# An antibody Fv against a UPF0033 domain

The starting design was an antibody Fv that lay across the β-strands of a UPF0033 domain-containing protein from unclassified Candidatus Rokubacteria.

Target: MPTVAPRKIDCVGLFCPVPILRVRDALRQMGAGQVLEMVSDDPAAPADMASFLARSGHELLATDRDGTVFRFVVRKSR

Starting design: VH: QVQLQQSGTELVMPGASVKMSCKASGYSFKNSIMHWVKQRPGQGLEWIGSIIILVRTISHNEKFKGKATLTVDESSSTAYMQLSSLTSEDSAVYFCSRESITNIKEEYWGQGTSVTVSS VL: DIVLTQSPAILSVSPGERVSFSCRASQNVGRFLHWYQQRTNESPRLIIKYANNLISGIPSRFSGSGSGTDFTLSINSVESEDIADYYCQQDDNTPPTFGGGTKLELK

Predicted complex (target, then binder):
């Protein structure tokens, strides 16, 4: 069981493709099983994250929206 | 309706251990981050640690490594915290809280477990 | 650890007044700054998440603002039920930390 706290990324105010690139770069620095949380207000973020995660194989644990803010919780795959 | 019911007041001897519980009802236990927080009288709030249930990721405040051990029992929807090698500095109220990973607007707190370490 | 400095330590107000609570972080925490209310002999209650997202069931007189290092919680018309201690909390970095709190009391 991983013992490292979730990595947190604030992407509010950033536009495609910047939020996805930051998620990719952060995941590259993380170990398998570690958790990342990203928040964004880019309307494209849900679709972009879905496409990125499908191609990269990382797991979307949860997503939610409140007003214009989206939250994504991702686990790095092995 | 979401509830977190914590175990009752503990009066314990120095050097002993205590294990307290936090039983959840009214929501999906697996979609939770369970936090534990310490509050001493006149002092603010200190985060002890948390468990992300779905992926079983445990995080601890370094101050509480070796002091606090966090576990869960998914079949009973119960989180546990064990405090070891108790001293008077461990006398406090201990809260559990549930943060939802699927709903930004949801967080609930238990009523607290008071621990008093006697001499 | 990230230090959160809350000021002032005590706010004394009359019902109906507007009040603001300040929280300053020792480093940039983005929007990962949250506000809690704790009434006497009660558990803390989350009122604002991600700096400005009002939690379900919290009256609309509460609002939050800020990002990075400087954050504000506001009550636009204080009611007697708002008498409590207020804490900011960051979870951008481990360990999550709380501010020292601001006590809201009635004149």
């Amino acid at each position: 069981m991983p013992t490292v706290a979730p990595r947190k990324i604030d992407c509010v105010g950033l536009f495609c493709p910047v939020p996805i690139l930051r998620v990719r770069d952060a995941l590259r620095q993380m170990g398998a099983g570690q958790v990342l949380e990203m928040v964004s207000d880019d309307p494209a973020a849900p679709a972009d994250m879905a496409s990125f995660l499908a191609r990269s194989g990382h797991e979307l644990l949860a997503t939610d929206r409140d007003g214009t803010v989206f939250r994504f919780v991702v686990r790095k795959s092995r | 309706q979401v509830q977190l019911q914590q175990s009752g007041t503990e009066l314990v001897m120095p050097g002993a251990s205590v294990k307290m519980s936090c039983k959840a009802s009214g929501y999906s236990f697996k979609n939770s981050i369970m936090h534990w927080v310490k509050q001493r009288p006149g002092q603010g709030l200190e985060w002890i640690g948390s468990i992300i249930i779905l992926v079983r990721t445990i995080s601890h405040n370094e101050k509480f490594k070796g002091k606090a051990t966090l576990t869960v029992d998914e079949s009973s929807s119960t989180a546990y915290m064990q405090l070891s090698s108790l001293t008077s500095e461990d006398s406090a109220v201990y809260f559990c809280s549930r943060e939802s990973i699927t709903n930004i607007k949801e967080e609930y707190w238990g009523q607290g477990t008071s621990v008093t370490v006697s001499s | 650890d990230i230090v959160l400095t809350q000021s002032p330590a005590i706010l004394s107000v009359s019902p109906g007044e507007r009040v603001s609570f300040s929280c300053r972080a020792s480093q940039n925490v983005g929007r990962f700054l949250h506000w809690y209310q704790q009434r006497t002999n009660e558990s803390p209650r989350l009122i604002i998440k991600y700096a400005n997202n009002l939690i379900s069931g919290i009256p609309s007189r509460f609002s939050g603002s800020g990002s990075g290092t400087d954050f504000t919680l506001s009550i636009n018309s204080v009611e007697s039920e708002d008498i409590a201690d207020y804490y900011c909390q960051q979870d951008d970095n481990t360990p999550p930390t709380f501010g020292g709190g601001t006590k809201l009391e009635l004149k």

With each chain numbered sequentially, heavy CDR-H2 covered target Val35 and Leu61, while CDR-H3 ran beside target Asp64, Asp66 and Arg71. The light chain rested mainly on target Lys8 to Val12, Glu37 and Val39. All structures and effects described here are a model's predictions, plausible but untested by experiment.

Each step mutated the template, meaning the best design so far.

## Target Asp66 and the heavy-chain loops

Step 1 made light N53R in CDR-L2, where asparagine hydrogen-bonded to target Asp66. The mutation was predicted to be beneficial and entered the template. Arg53 formed a salt bridge with target Asp66, bonded to its backbone, and packed against it and Val69. These gains apparently outweighed light Tyr50's loss of contact with target Arg71.

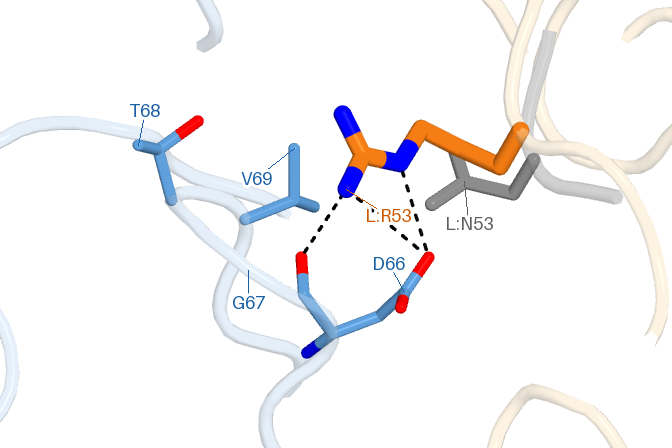
Light N53R, with the old side chain gray, the new one orange, and target Asp66 to Val69 blue. Dashes in these pictures mark polar contacts in a single prediction; the text counts only contacts that most of the models share.

Step 2 combined heavy V55I with light D91Y. The valine touched target Leu61 and Arg75; the aspartate held target Lys8 through a salt bridge and a backbone hydrogen bond. The pair was predicted to be very harmful. No reliable pose emerged, perhaps because tyrosine could not supply the negative charge.

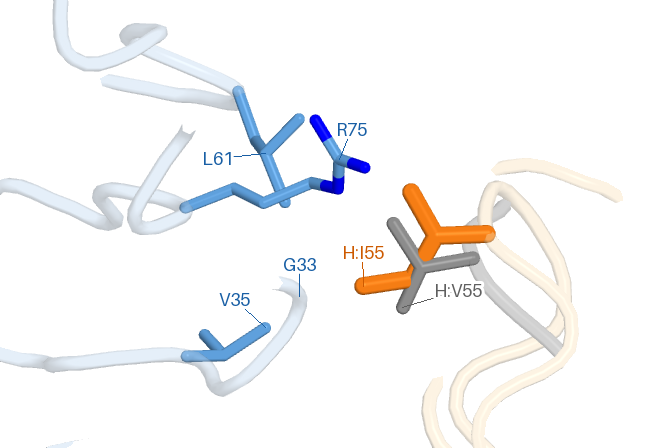
Heavy V55I beside target Val35, Leu61 and Arg75.

Step 3 introduced heavy I58H and K105N. Ile58 only grazed target Thr3, whereas Lys105 formed a salt bridge with target Asp66. The calculation strongly disfavored the variant and could not place it confidently. Losing the salt bridge seemed the likelier cause.

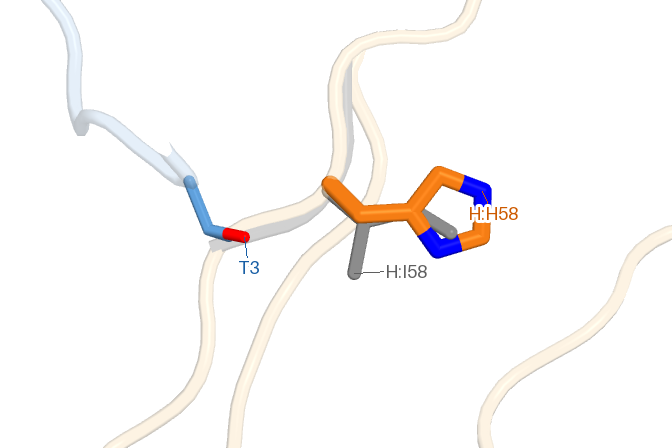
Heavy I58H near target Thr3.

In step 4, heavy E99A replaced a glutamate that paired with target Arg71 but also lay near the like-charged target Glu37. This was expected to reduce affinity sharply. The pose became uncertain, suggesting that the attraction had been worth more than the repulsion cost.

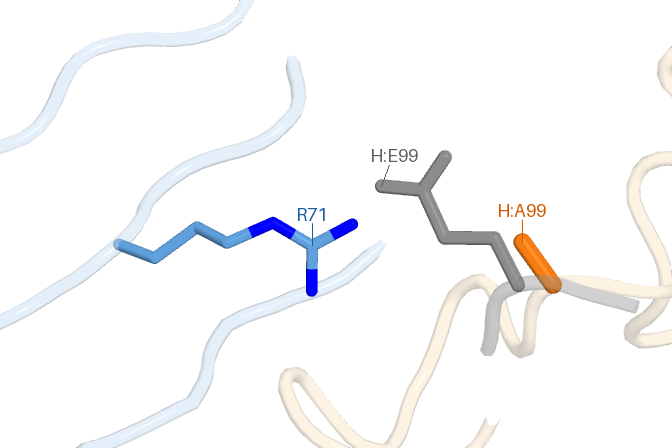
Heavy E99A beside target Arg71.

Step 5 tried heavy V55W, against target Leu61 and Arg75, with heavy N103Y, where asparagine brushed target Asp64 and Arg71. The combination was predicted to be highly deleterious. It gave no dependable pose; either large ring may have been hard to accommodate.

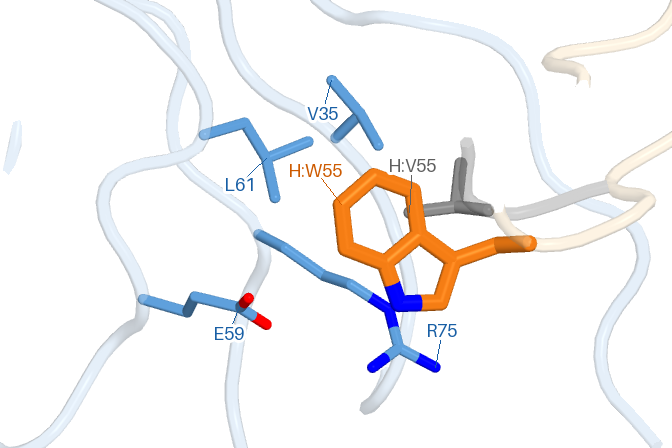
Heavy V55W among target Val35, Glu59, Leu61 and Arg75.

## The hydrophobic flanks and CDR-H3

Step 6 paired heavy L54I, on target Leu61, with light R31L, where arginine lay against target Asp10 and Val12. Together they were expected to enhance affinity, and both were kept. Ile54 still touched Leu61. Leu31 preserved the earlier contacts, including a backbone hydrogen bond to Asp10, and added target Val39, although light Arg53 stopped packing against target Asp66. Leucine plausibly suited the nonpolar valines, but neither mutation was tested alone.

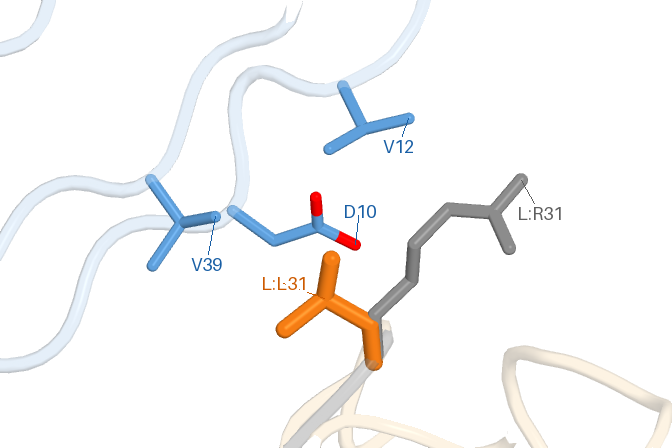
Light R31L with target Asp10, Val12 and Val39.

Step 7 made heavy I54N and light Y50E. Ile54 contacted target Leu61, while Tyr50 hydrogen-bonded to target Glu37 and leaned on Val39. The variant was expected to be a far weaker binder and had no convincing pose. Both mutations removed nonpolar surface, and the glutamate may also have repelled Glu37.

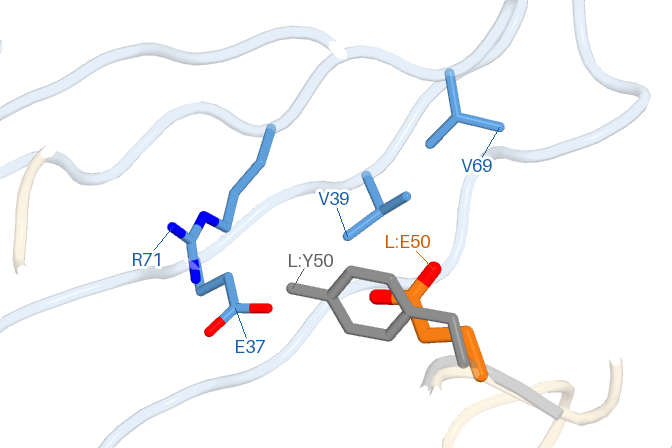
Light Y50E, overlaid on the template's pose, near target Glu37, Val39 and Arg71.

Step 8 joined heavy I104V to light D91Y. Ile104 lay along target Asp64, Arg65, Asp66 and Arg71, and Asp91 paired with target Lys8. The result was strongly disfavored by the calculation, with no trustworthy pose. Sharing D91Y with step 2 cast suspicion on the lost charge, though the smaller valine could also have loosened packing.

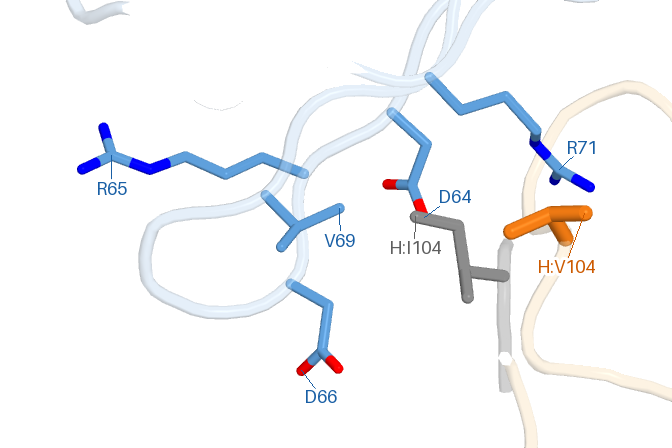
Heavy I104V, overlaid on the template's pose, beside target Asp64 to Asp66 and Arg71.

Step 9 combined heavy V55W with heavy R56Q. Val55 rested on target Leu61 and Arg75, while Arg56 scarcely reached target Met1. The mutations were predicted to be very harmful and left the placement unresolved. Tryptophan's bulk was again a possible cause.

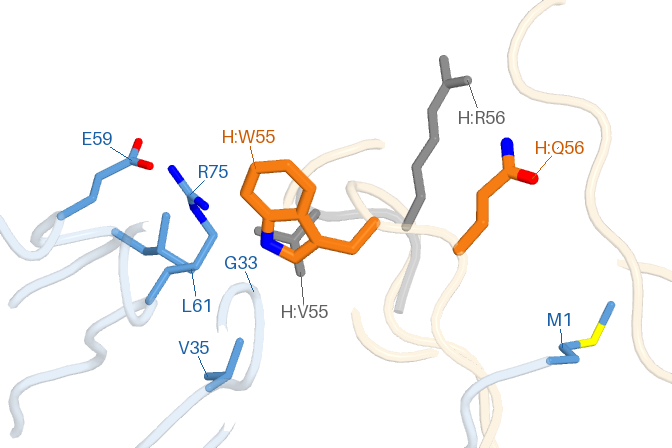
Heavy V55W and R56Q near target Met1, Val35, Leu61 and Arg75.

Step 10 introduced heavy N103H and K105T, changing the marginal contact with target Asp64 and Arg71 and the salt bridge to target Asp66, respectively. Affinity was expected to fall steeply, and no reliable complex was found. As in step 3, a neutral residue probably could not stand in for lysine.

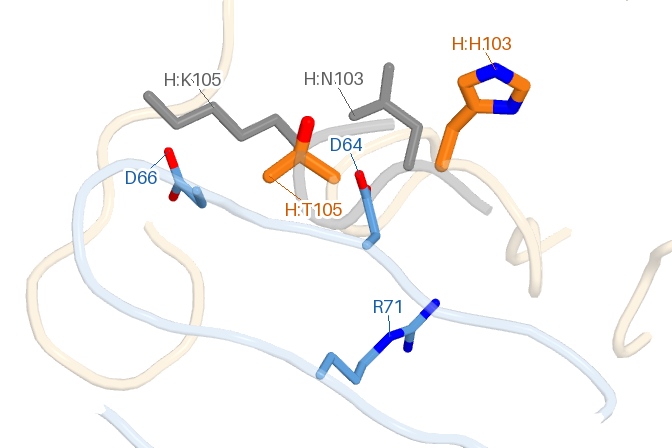
Heavy N103H and K105T with target Asp64, Asp66 and Arg71.

## The light-chain loops and CDR-H2

Step 11 made light F32I and D92N. Phe32 spread across target Lys8, Ile9, Asp10 and Val39, while Asp92 skimmed Lys8. The pair was predicted to be severely deleterious, leaving the pose in doubt. Isoleucine may have covered less than the flat ring, and a negative charge near Lys8 was also gone.

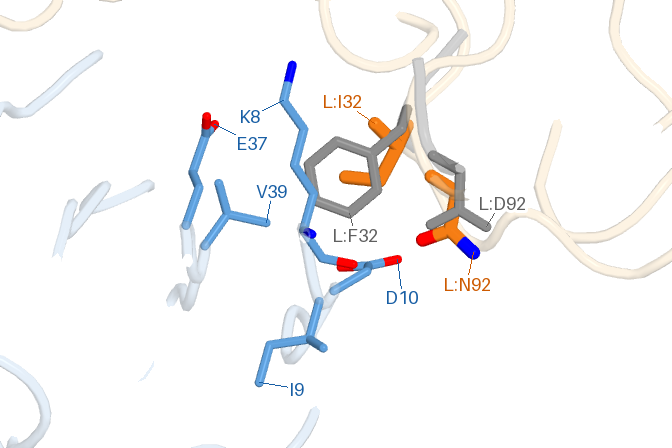
Light F32I and D92N against target Lys8 to Asp10, Glu37 and Val39.

Step 12 tried light G30T and L31F. Gly30 hardly touched target Asp10; Leu31 nestled against target Asp10, Val12 and Val39. The calculation heavily disfavored this variant and settled on no clear pose. Phenylalanine might have crowded the site, or threonine strained a loop shape that glycine allowed.

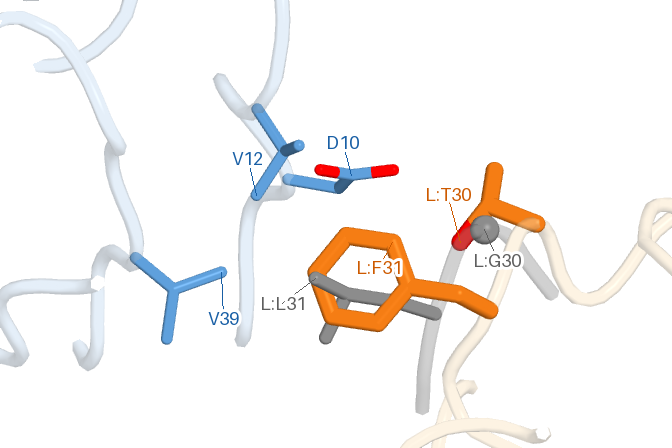
Light G30T and L31F beside target Asp10, Val12 and Val39.

In step 13, heavy I54M and V55G altered both residues resting on target Leu61, with Val55 also touching target Arg75. A much weaker binder was expected. The model offered no firm placement, possibly because glycine removed packing and both mutations added flexibility.

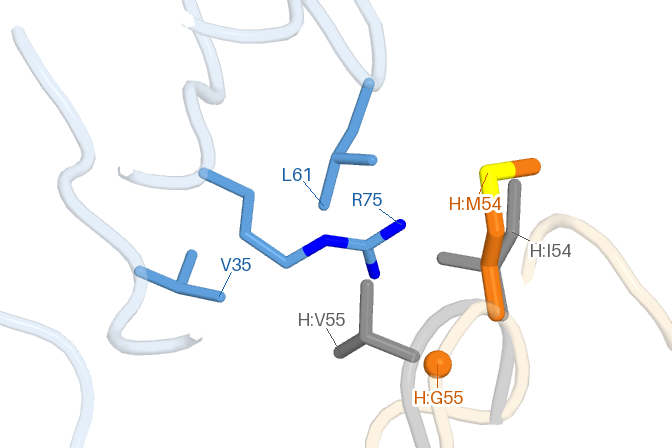
Heavy I54M and V55G near target Val35, Leu61 and Arg75.

Step 14 made light Y50R alone, replacing the tyrosine that met target Glu37 and Val39. It was predicted to be very harmful, with no credible pose. Although arginine could in principle pair with Glu37, it sacrificed the ring and added positive charge near target Arg71 and light Lys49, either of which might explain the result.

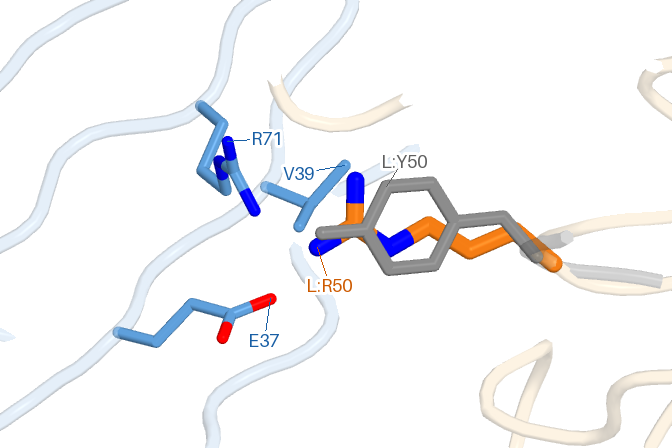
Light Y50R, overlaid on the template's pose, near target Glu37, Val39 and Arg71.

## CDR-H3 and its neighbors

Step 15 combined heavy T102E and I104F. Thr102 lightly touched target Ala62 to Asp64 and Arg71, while Ile104 packed along target Asp64 to Asp66 and Arg71. The pair was predicted to be helpful and joined the template. Glu102 remained peripheral, and Phe104 kept the same partners and the backbone hydrogen bond to Asp64. The unchanged contacts did not explain the gain.

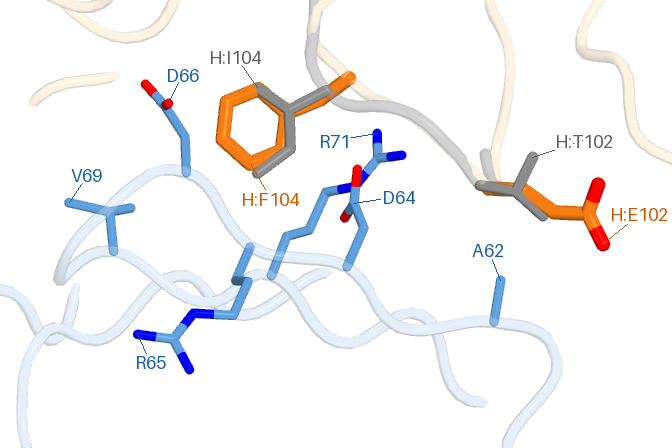
Heavy T102E and I104F beside target Ala62, Asp64 to Asp66 and Arg71.

Step 16 made heavy F104G and light R53E. The phenylalanine covered target Asp64 to Asp66 and Arg71, and the arginine engaged target Asp66 and Val69. These mutations were expected to reduce affinity greatly. No secure pose remained, consistent with lost packing, repulsion from Asp66, or both.

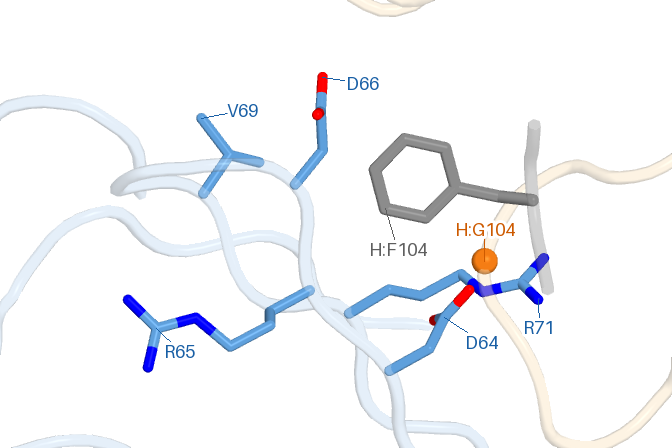
Heavy F104G, overlaid on the template's pose, with target Asp64 to Asp66 and Arg71.

Step 17 introduced heavy N31K and I101L. Asn31 had no persistent target contact; Ile101 touched target Ala62 and made a backbone hydrogen bond to target Arg71. The variant was favored by the calculation and became the template. Lys31 hydrogen-bonded to the backbone of target Leu61, while Leu101 kept its bond and shifted its packing to target Val73. Either lysine's reach or leucine's different branching could have helped.

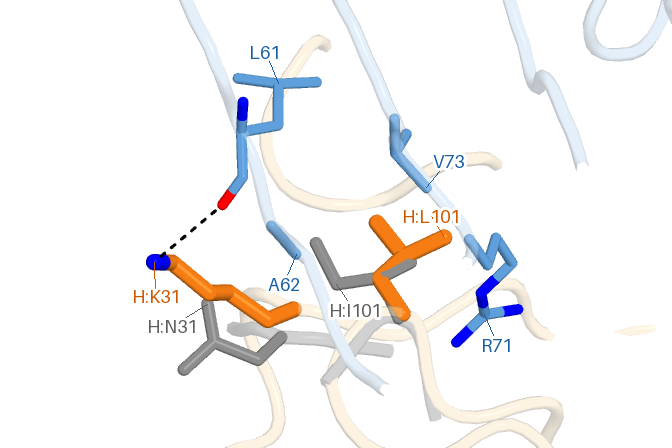
Heavy N31K and I101L near target Leu61, Ala62, Arg71 and Val73.

Step 18 made heavy K105R, where lysine lay against target Asp66 in a salt bridge. The mutation was predicted to be highly deleterious and was not kept. Arg105 only grazed Asp66, suggesting that side-chain geometry mattered as well as charge.

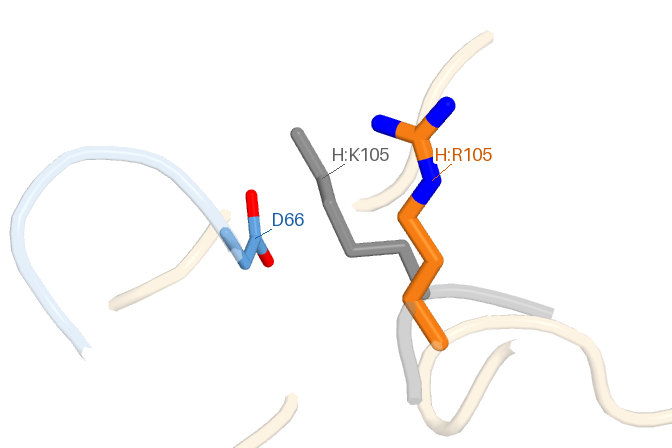
Heavy K105R beside target Asp66.

## The interface as a whole

The best design came from step 17 and was expected to be a much stronger binder than the start. It carried heavy N31K, L54I, I101L, T102E and I104F, with light R31L and N53R.

Final design: VH: QVQLQQSGTELVMPGASVKMSCKASGYSFKKSIMHWVKQRPGQGLEWIGSIIIIVRTISHNEKFKGKATLTVDESSSTAYMQLSSLTSEDSAVYFCSRESLENFKEEYWGQGTSVTVSS VL: DIVLTQSPAILSVSPGERVSFSCRASQNVGLFLHWYQQRTNESPRLIIKYANRLISGIPSRFSGSGSGTDFTLSINSVESEDIADYYCQQDDNTPPTFGGGTKLELK

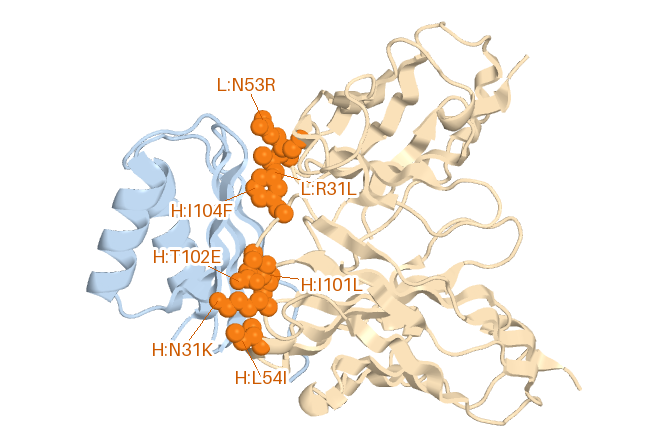
The final complex, with the target pale blue, the binder pale orange, and side chains that differ from the start as orange spheres.

The predictions favored complementary charges: light Arg53 and, specifically, lysine at heavy 105 for target Asp66, and probably light Asp91 for target Lys8. They also preferred glutamate to alanine at heavy 99, although its salt bridge to target Arg71 was absent from the final model.

For packing, they favored aromatic rings at light 32, light 50 and heavy 104, and moderately sized aliphatic side chains at light 31 and heavy 54, 55 and 101. Backbone hydrogen bonds to target Asp10, Leu61, Asp64 and Arg71 completed the interface.

The calculations argued against removing those charges, placing a charge at light 50, introducing large rings at heavy 55 or light 31, and cutting packing residues down to glycine. Most of these preferences came from paired mutations; only light 50 and 53 and heavy 99 and 105 were tested singly.